The site on dUTP diphosphatase from the Patescibacteria group posed a mixed chemical problem: a binder had to cover aromatic and aliphatic side chains on strands while also accommodating loops rich in carboxylates. The binder here was a nanobody. All structures and outcomes described were predicted by a model, and none was measured.

Target sequence: MHVDIRRIDTELSLPEYKTEGAVAMDCAARVDTVIPARGIAYVPLNIGVKPPKGYTVIMAARSSLHKKGLLLPNAIGIFDEDFSGDDDEYHAVVYNFTDAEVTVARGDRITQIIVLPFDRVTWNEVATHGVATRGGFGSTGV

Starting nanobody, numbered sequentially rather than by an antibody scheme: QVQLVESGGGLVQVGGSLRLSCVVSGSIFGDAIIGWYRQAPGKRREMVADITNAGSTYYAGSVKGRFTISRDNAKKTSYLQMNNVKPEDTGVYYCRLFSGGTYWGQGTQVTVSS

Modelled complex:
């Protein structure tokens, strides 16, 4: 499907799938960002995405982020479908779990994004589901 | 409660210089990314420059080499030094603060005259 994307710095490449089987695309830091020891910083990711209605963008760490001494304190980013204005840039919040300063350089790929469909729900509250457990907690014939 | 107040706008001759200031009140300055944006009449607001908490900077191509963004964390203030100004630099200049959310100032007018 086609998805509108805007770059702030057009000298940095658009996100792309690296392999035919890739489900997510890496995001690169727009500028050098210094994360203090045991501290938090926001890394601007150069892009804003406008998915079609009924789709969201999920952002997660790349599998190698922990090797830099960083993690995402919010675990994942969930971007509302209307977070797509001309002033809206994706950022990664990062936490440095080491005792030394860490630098994310411009062009470093620290997160990845996937575009997913979602449904808005309305609740139908029930007192019970009326279904017995499938017996997954230590129930055996022995 | 975060407030941003821009100042230093006014009339400047082509090739001249002007320094804008943005004073931030409230508790969220130190980890914020500070940006300067501008809006010319009839055009979209565009990024001019931003600066991270550690002092790393980015400049739009149209201002690179002419404008300098800086910050003074002790004064909770960002500066935009505008040198060698051109007629296309005319517009309202907005200070922007990002720290998990976005805050805007009310803007300061810059008018470049021949």
């Amino acid at each position: 499907m086609h998805v509108d994307i805007r770059r702030i710095d057009t000298e940095l490449s658009l996100p792309e799938y690296k392999t035919e089987g890739a489900v997510a695309m890496d995001c690169a830091a727009r500028v050098d960002t210094v994360i203090p020891a045991r501290g938090i910083a926001y890394v601007p990711l150069n892009i804003g995405v406008k998915p079609p209605k009924g789709y969201t963008v999920i952002m997660a760490a790349r599998s190698s982020l922990h090797k830099k001494g960083l993690l995402l304190p919010n675990a994942i980013g969930i971007f509302d479908e209307d977070f797509s204005g001309d002033d809206d840039e994706y950022h990664a919040v990062v936490y440095n779990f080491t005792d030394a300063e860490v630098t994310v350089a411009r062009g470093d790929r620290i997160t990845q994004i996937i575009v997913l469909p979602f449904d808005r729900v309305t609740w139908n509250e029930v007192a019970t589901h009326g279904v017995a457990t499938r017996g997954g907690f230590g129930s055996t014939g022995v | 409660q975060v407030q941003l107040v821009e100042s230093g706008g006014g009339l400047v001759q082509v090739g001249g210089s002007l320094r804008l200031s943005c004073v931030v009140s409230g508790s969220i300055f130190g980890d914020a990314i500070i940006g300067w944006y501008r809006q010319a009449p009839g055009k979209r607001r565009e990024m001019v420059a931003d600066i991270t908490n550690a002092g790393s900077t980015y400049y739009a191509g149209s201002v690179k080499g002419r404008f300098t963004i800086s910050r003074d964390n002790a004064k909770k203030t960002s500066y935009l030094q505008m040198n060698n100004v051109k007629p296309e630099d005319t517009g309202v200049y907005y200070c922007r603060l990002f720290s998990g959310g976005t805050y805007w100032g009310q803007g300061t007018q810059v008018t470049v005259s021949s």

At the start, the binder's Arg44, Arg45 and Asp50 formed salt bridges with target Asp86, Asp87 and Arg30, respectively. Binder Ile33 and Phe98 lay against target Tyr42, while binder Ser56 and Tyr58 hydrogen-bonded to loop backbone. Each variant was made from, and compared with, the best design so far, called the reference.

The first variant combined T57P in CDR2 with F98Y in CDR3 and was superior by the score. Position 57 only grazed target Val31, before and after, and Tyr98 rested against target Tyr42 and His91 as phenylalanine had. Proline may have stiffened the backbone, or the new hydroxyl may have suited a partly exposed position, but the contacts singled out neither. Both edits were carried forward.

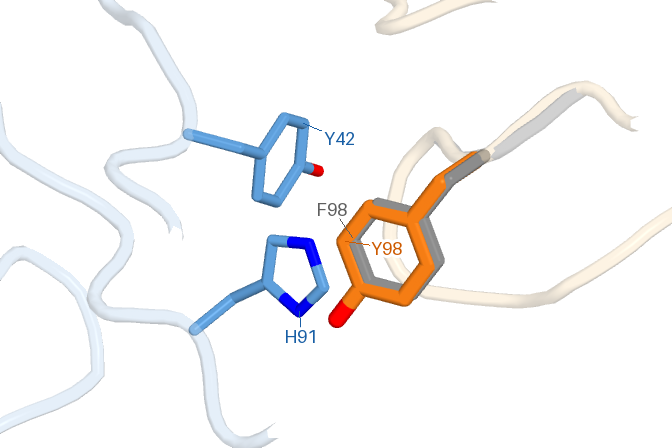
F98Y is shown beside target Tyr42 and His91, with the old side chain gray, the new one orange and target residues blue. Only one of the repeated predictions is pictured each time, with dashes for its possible hydrogen bonds; the description keeps to bonds found in a majority of the models.

I33Q, in CDR1, scored as inferior to the reference and was dropped. Isoleucine had covered target Tyr42 and Pro44; glutamine kept the Pro44 contact and hydrogen-bonded to target His91, but left Tyr42. The polar bond apparently did not repay the lost nonpolar packing.

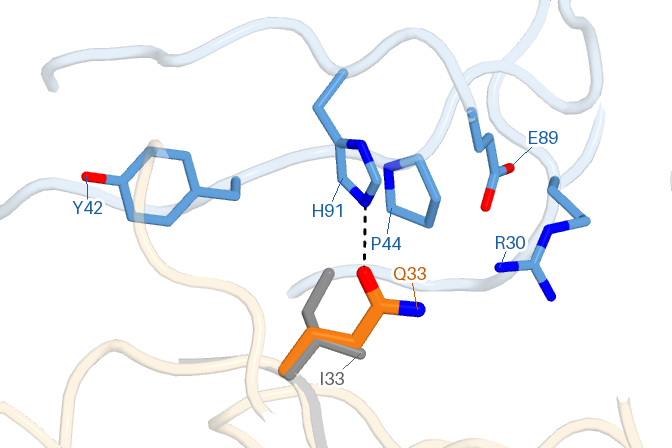
I33Q is shown with target Tyr42, Pro44 and His91 among its neighbors.

With R96H in CDR3, the score was essentially unchanged, and arginine stayed. Its hydrogen bond to the backbone of target Asp87 disappeared, and histidine found no lasting partner, which suggested that this bond contributed little.

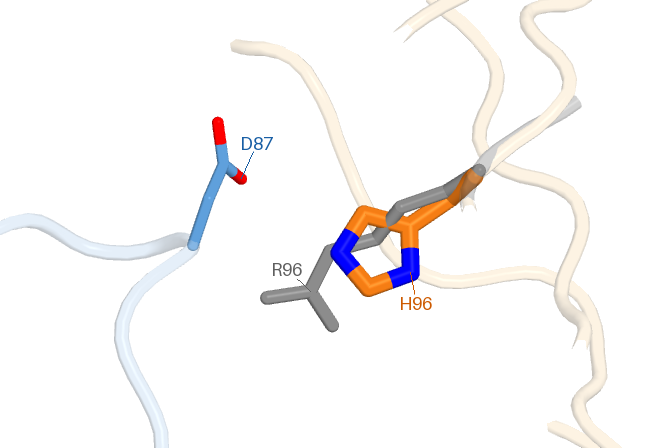
R96H is shown near target Asp87.

Pairing Y58R in CDR2 with the reversion Y98F gave a variant far inferior by the score. In the reference, binder Tyr58 had bonded to the backbone of target Ile8 and lain against Ile8, Asp9 and Val31. The variant could not be placed reliably, so its contacts were unknown. Phenylalanine at 98 had been workable at the start, which cast suspicion on Y58R, although the pair did not isolate it.

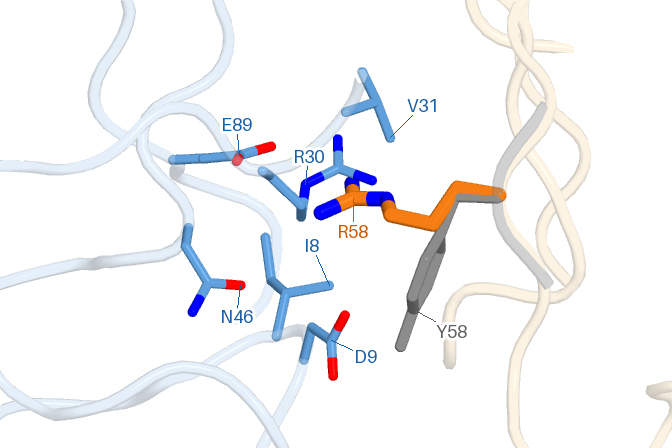
Y58R is overlaid on the earlier design's pose, near target Ile8, Asp9, Arg30 and Val31.

Y98Q, made alone, was far inferior to the reference. The ring that had met target Tyr42 and His91 gave way to a flexible amide, and no dependable binding geometry emerged. Those two target rings probably needed a broad, flat partner.

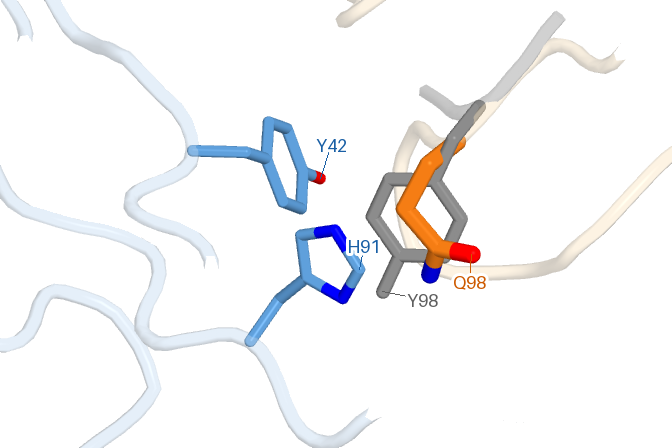
Y98Q is shown beside target Tyr42 and His91.

S56D in CDR2 came next, together with Y98P, and the score placed the pair far below the reference. Binder Ser56 had touched target Asp32 and bonded to its backbone; the variant had no trustworthy pose. A carboxylate beside Asp32 could have been repelled, while proline removed both the aromatic ring and a backbone NH at 98. Either might have been enough.

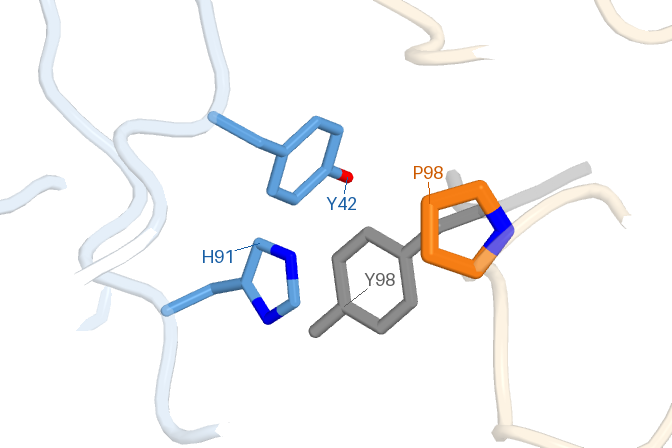
Y98P is overlaid on the earlier design's pose, beside target Tyr42 and His91.

The single edit Y98D proved inferior by a wide margin, leaving the nanobody's placement uncertain. Aspartate is short and costly to strip of water, so it was presumably a poor substitute for a ring against target Tyr42 and His91. The reference kept Tyr98.

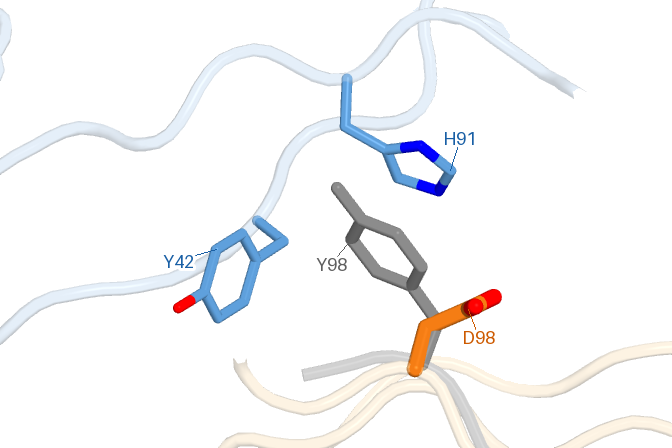
Y98D is laid onto the earlier design's pose, with target Tyr42 and His91.

D31N, in CDR1, was superior by the score and became the reference. Aspartate had simply leaned on target Ile40, whereas asparagine hydrogen-bonded to that residue's backbone. An amide can donate a hydrogen bond where a carboxylate cannot, which plausibly suited this strand. Elsewhere, binder Tyr58 lost its contact with target Val31, without cancelling the gain.

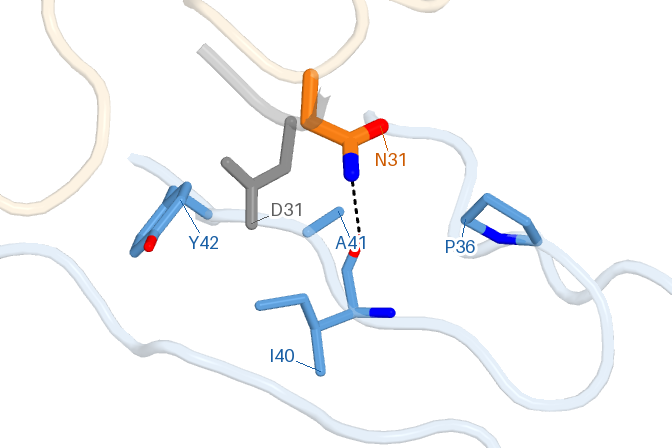
D31N is shown with target Pro36, Ile40, Ala41 and Tyr42.

A variant carrying D50T in CDR2 and Y98S scored as far inferior and was discarded. Binder Asp50 had paired with target Arg30, albeit close to the like charge of Glu89. The edits removed that charge and the ring facing target Tyr42 and His91 at once, and no credible pose remained. Since other nonaromatic residues at 98 had fared as badly alone, the worth of Asp50 stayed unresolved.

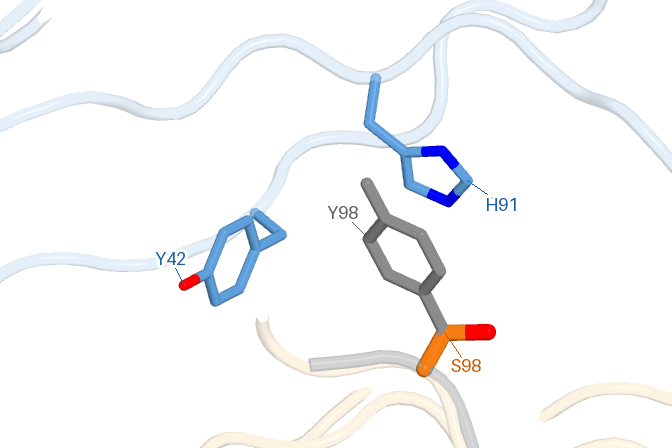
Y98S is superimposed on the earlier design's pose, next to target Tyr42 and His91.

T52S, in CDR2, gave a superior score and was kept. Like threonine, serine touched target Val31 and bonded to the backbone of Asp32. The differences lay elsewhere: binder Asn31 now reached target Ala41, and binder Ser56 reached Val31. Removing a methyl group while keeping the hydroxyl may have let the loops settle closer.

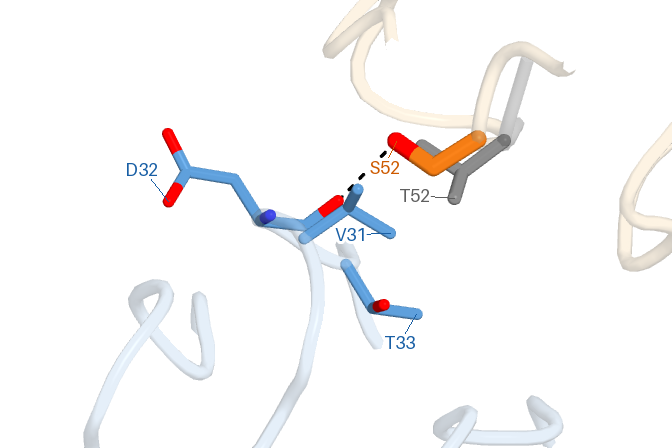
T52S is shown against target Val31, Asp32 and Thr33.

I34V left the score about level and was not adopted. Neither side chain at this CDR1 position made a persistent target contact. Binder Asn31 lost its packing against target Ala41 at no evident cost, so that contact alone seemed to matter little.

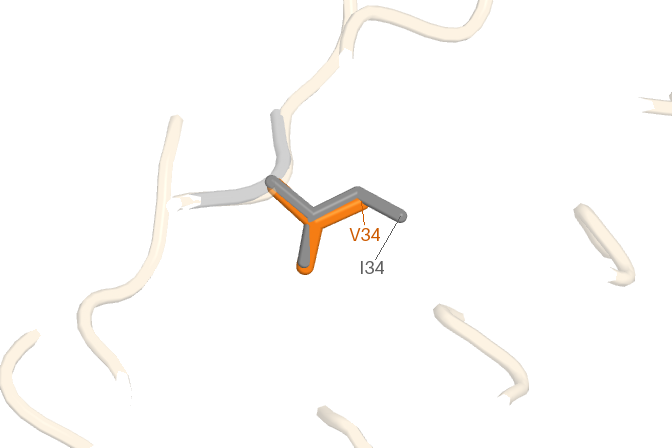
I34V is shown with no target residue close enough to draw.

G101S, in CDR3, was roughly equivalent to the reference by the score. Neither glycine nor serine engaged the target steadily, so the added hydroxyl apparently had nothing to offer. Glycine remained.

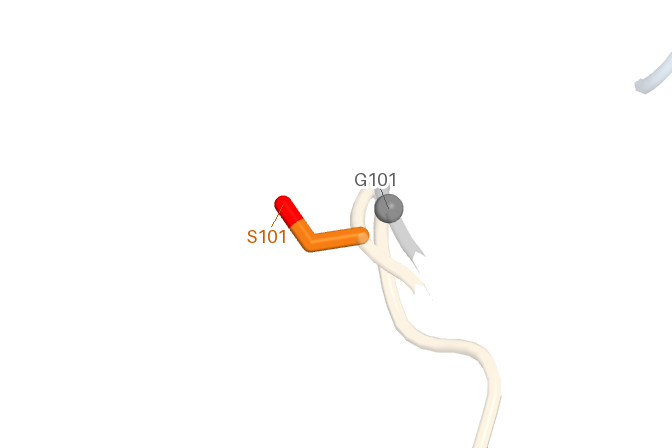
G101S is shown without any target residue in drawing range.

The adjacent CDR2 edits S52Q and N53I were together inferior by the score, and neither was kept. Gln52 still touched target Val31, but exchanged the Asp32 backbone bond for bonds to Thr33 and the Tyr42 backbone. Binder Asn53 had lain against target Val34 and bonded to its backbone, whereas isoleucine held no stable contact. Binder Ile33 gained contact with target Tyr42, but binder Ala54 came away from Asp32 and Thr33, and Asn31 from Ala41. The new contacts seemingly could not replace the close fit along target residues 32 to 34.

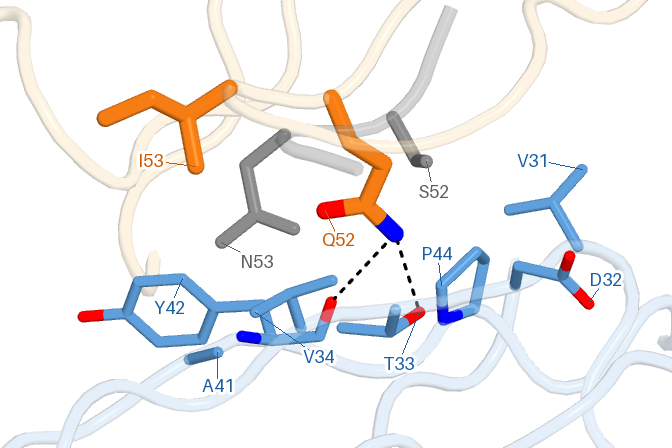
S52Q and N53I are shown with target Val31 through Val34, Ala41, Tyr42 and Pro44.

Introducing S99Y and G100R into CDR3 made no appreciable difference to the score, and the reference stood. Both larger side chains packed against target Tyr42, which the originals had only brushed. Any benefit may have been offset by the cost of ordering them, though the contacts did not settle this.

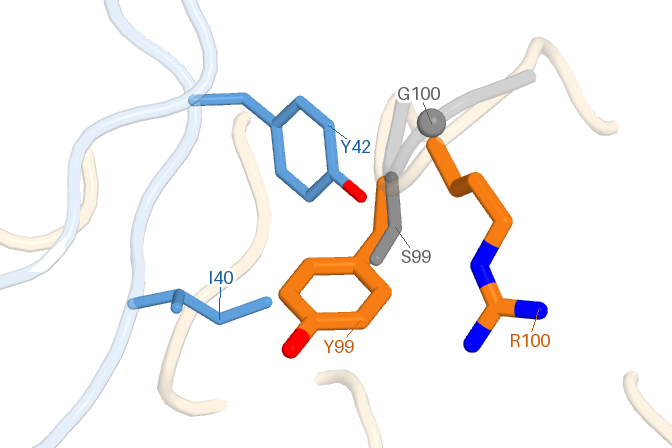
S99Y and G100R are shown near target Ile40 and Tyr42.

On its own, N53L was far inferior by the score. Leucine is close to asparagine in size, but its side chain could not bond to the backbone of target Val34, and it scarcely reached that residue. Despite the hydrophobic neighbor, this position appeared to need its polar amide, consistent with the contact lost by isoleucine. Why the earlier double edit suffered less was unclear. Asn53 stayed.

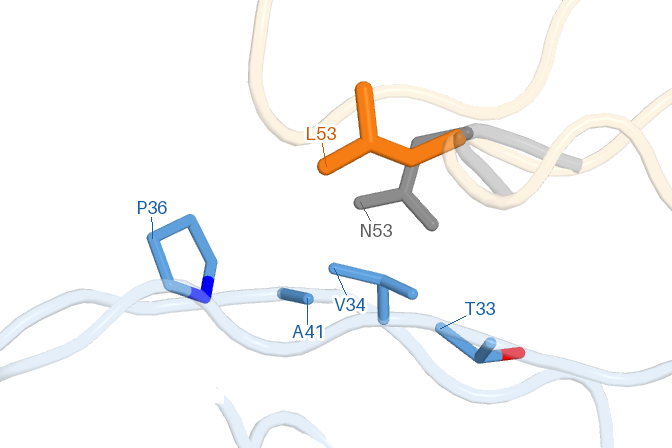
N53L is shown with target Thr33, Val34, Pro36 and Ala41.

Two CDR1 edits, I28N and A32G, produced a variant superior by the score, and both entered the reference. Neither position had a steady target contact before or after, but binder Asn31 gained a backbone-to-backbone hydrogen bond with target Tyr42. The effect was therefore probably indirect. Glycine may have freed the neighboring backbone to meet the strand, or asparagine may have suited the loop better; the two were not separated.

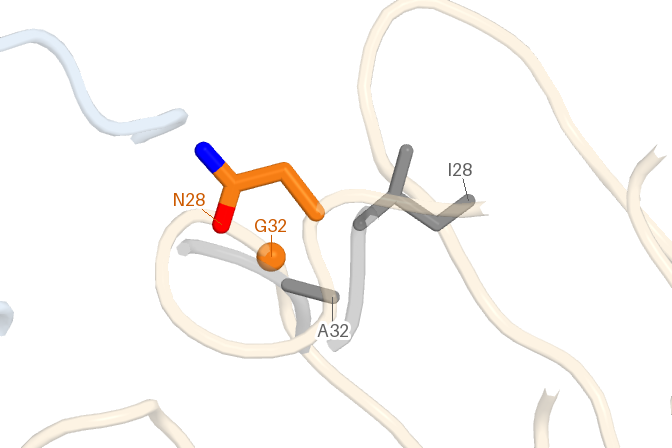
I28N and A32G are shown with no target residue near enough to include.

S56I scored as inferior and was set aside. Serine had touched target Val31 and Asp32 and bonded to the Asp32 backbone, whereas isoleucine retained only the packing against Asp32. Binder Ser99 gained contact with target Tyr42, but that apparently did not compensate for losing a small hydroxyl group beside the loop.

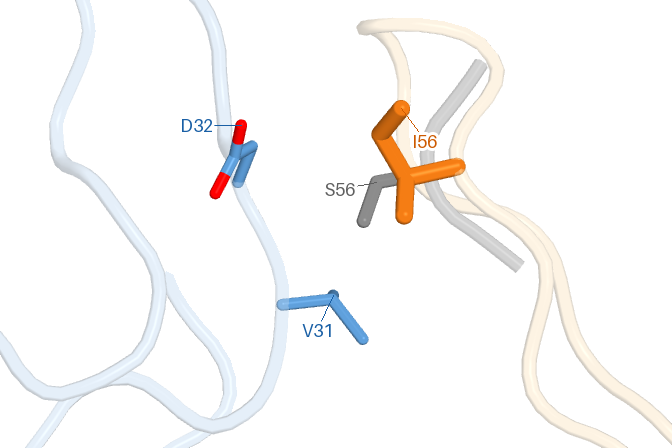
S56I is shown beside target Val31 and Asp32.

Y58R, this time alone, was inferior to the reference, and tyrosine was retained. Arginine formed salt bridges with target Asp9 and Glu11 and touched Val31, but gave up the Ile8 backbone bond and the packing against Ile8 and Asp9. It also approached the like charge of target Arg106. Binder Ser56 lost its bond to target Asp32, while binder Ser99 gained contact with Tyr42. Charge pairing thus seemed a poor trade for the tyrosine's fit. The setback was smaller than when Y98F accompanied it, though the reference had changed since then.

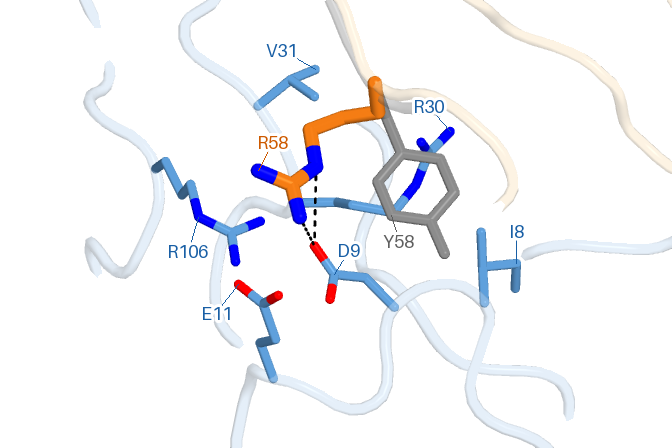
Y58R is shown among target Ile8, Asp9, Glu11, Arg30, Val31 and Arg106.

The best design overall carried I28N, D31N, A32G, T52S, T57P and F98Y. It was far superior to the start by the score, and its interface was predicted with confidence.

Final sequence: QVQLVESGGGLVQVGGSLRLSCVVSGSNFGNGIIGWYRQAPGKRREMVADISNAGSPYYAGSVKGRFTISRDNAKKTSYLQMNNVKPEDTGVYYCRLYSGGTYWGQGTQVTVSS

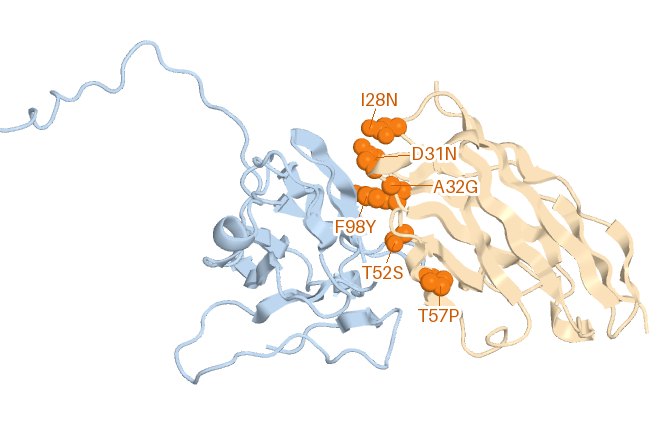
The whole final complex is shown with the target pale blue, the binder pale orange and side chains that differ from the start as orange spheres.

Taken together, the predictions favored a binder that combined aromatic packing with hydrogen bonds to the target's backbone. They favored an aromatic ring at binder position 98 against target Tyr42 and His91, and tyrosine at 58 against Ile8 and Asp9. In CDR2, they preferred compact polar residues, with Ser52 and Ser56 bonding to target Asp32 and Asn53 to Val34. In CDR1, they preferred a neutral Asn31 in a loop able to meet the backbone of target Tyr42, and isoleucine over glutamine at 33. Salt bridges from binder Arg44, Arg45 and Asp50 were still present at the end, although none was tested alone.

The changes to avoid, by these predictions, were nonaromatic residues at 98, aliphatic replacements at 53 or 56, and arginine at 58. Added bulk at 99 and 100 brought no predicted advantage, and new polar contacts did not help where they displaced the existing fit at 33 or along CDR2.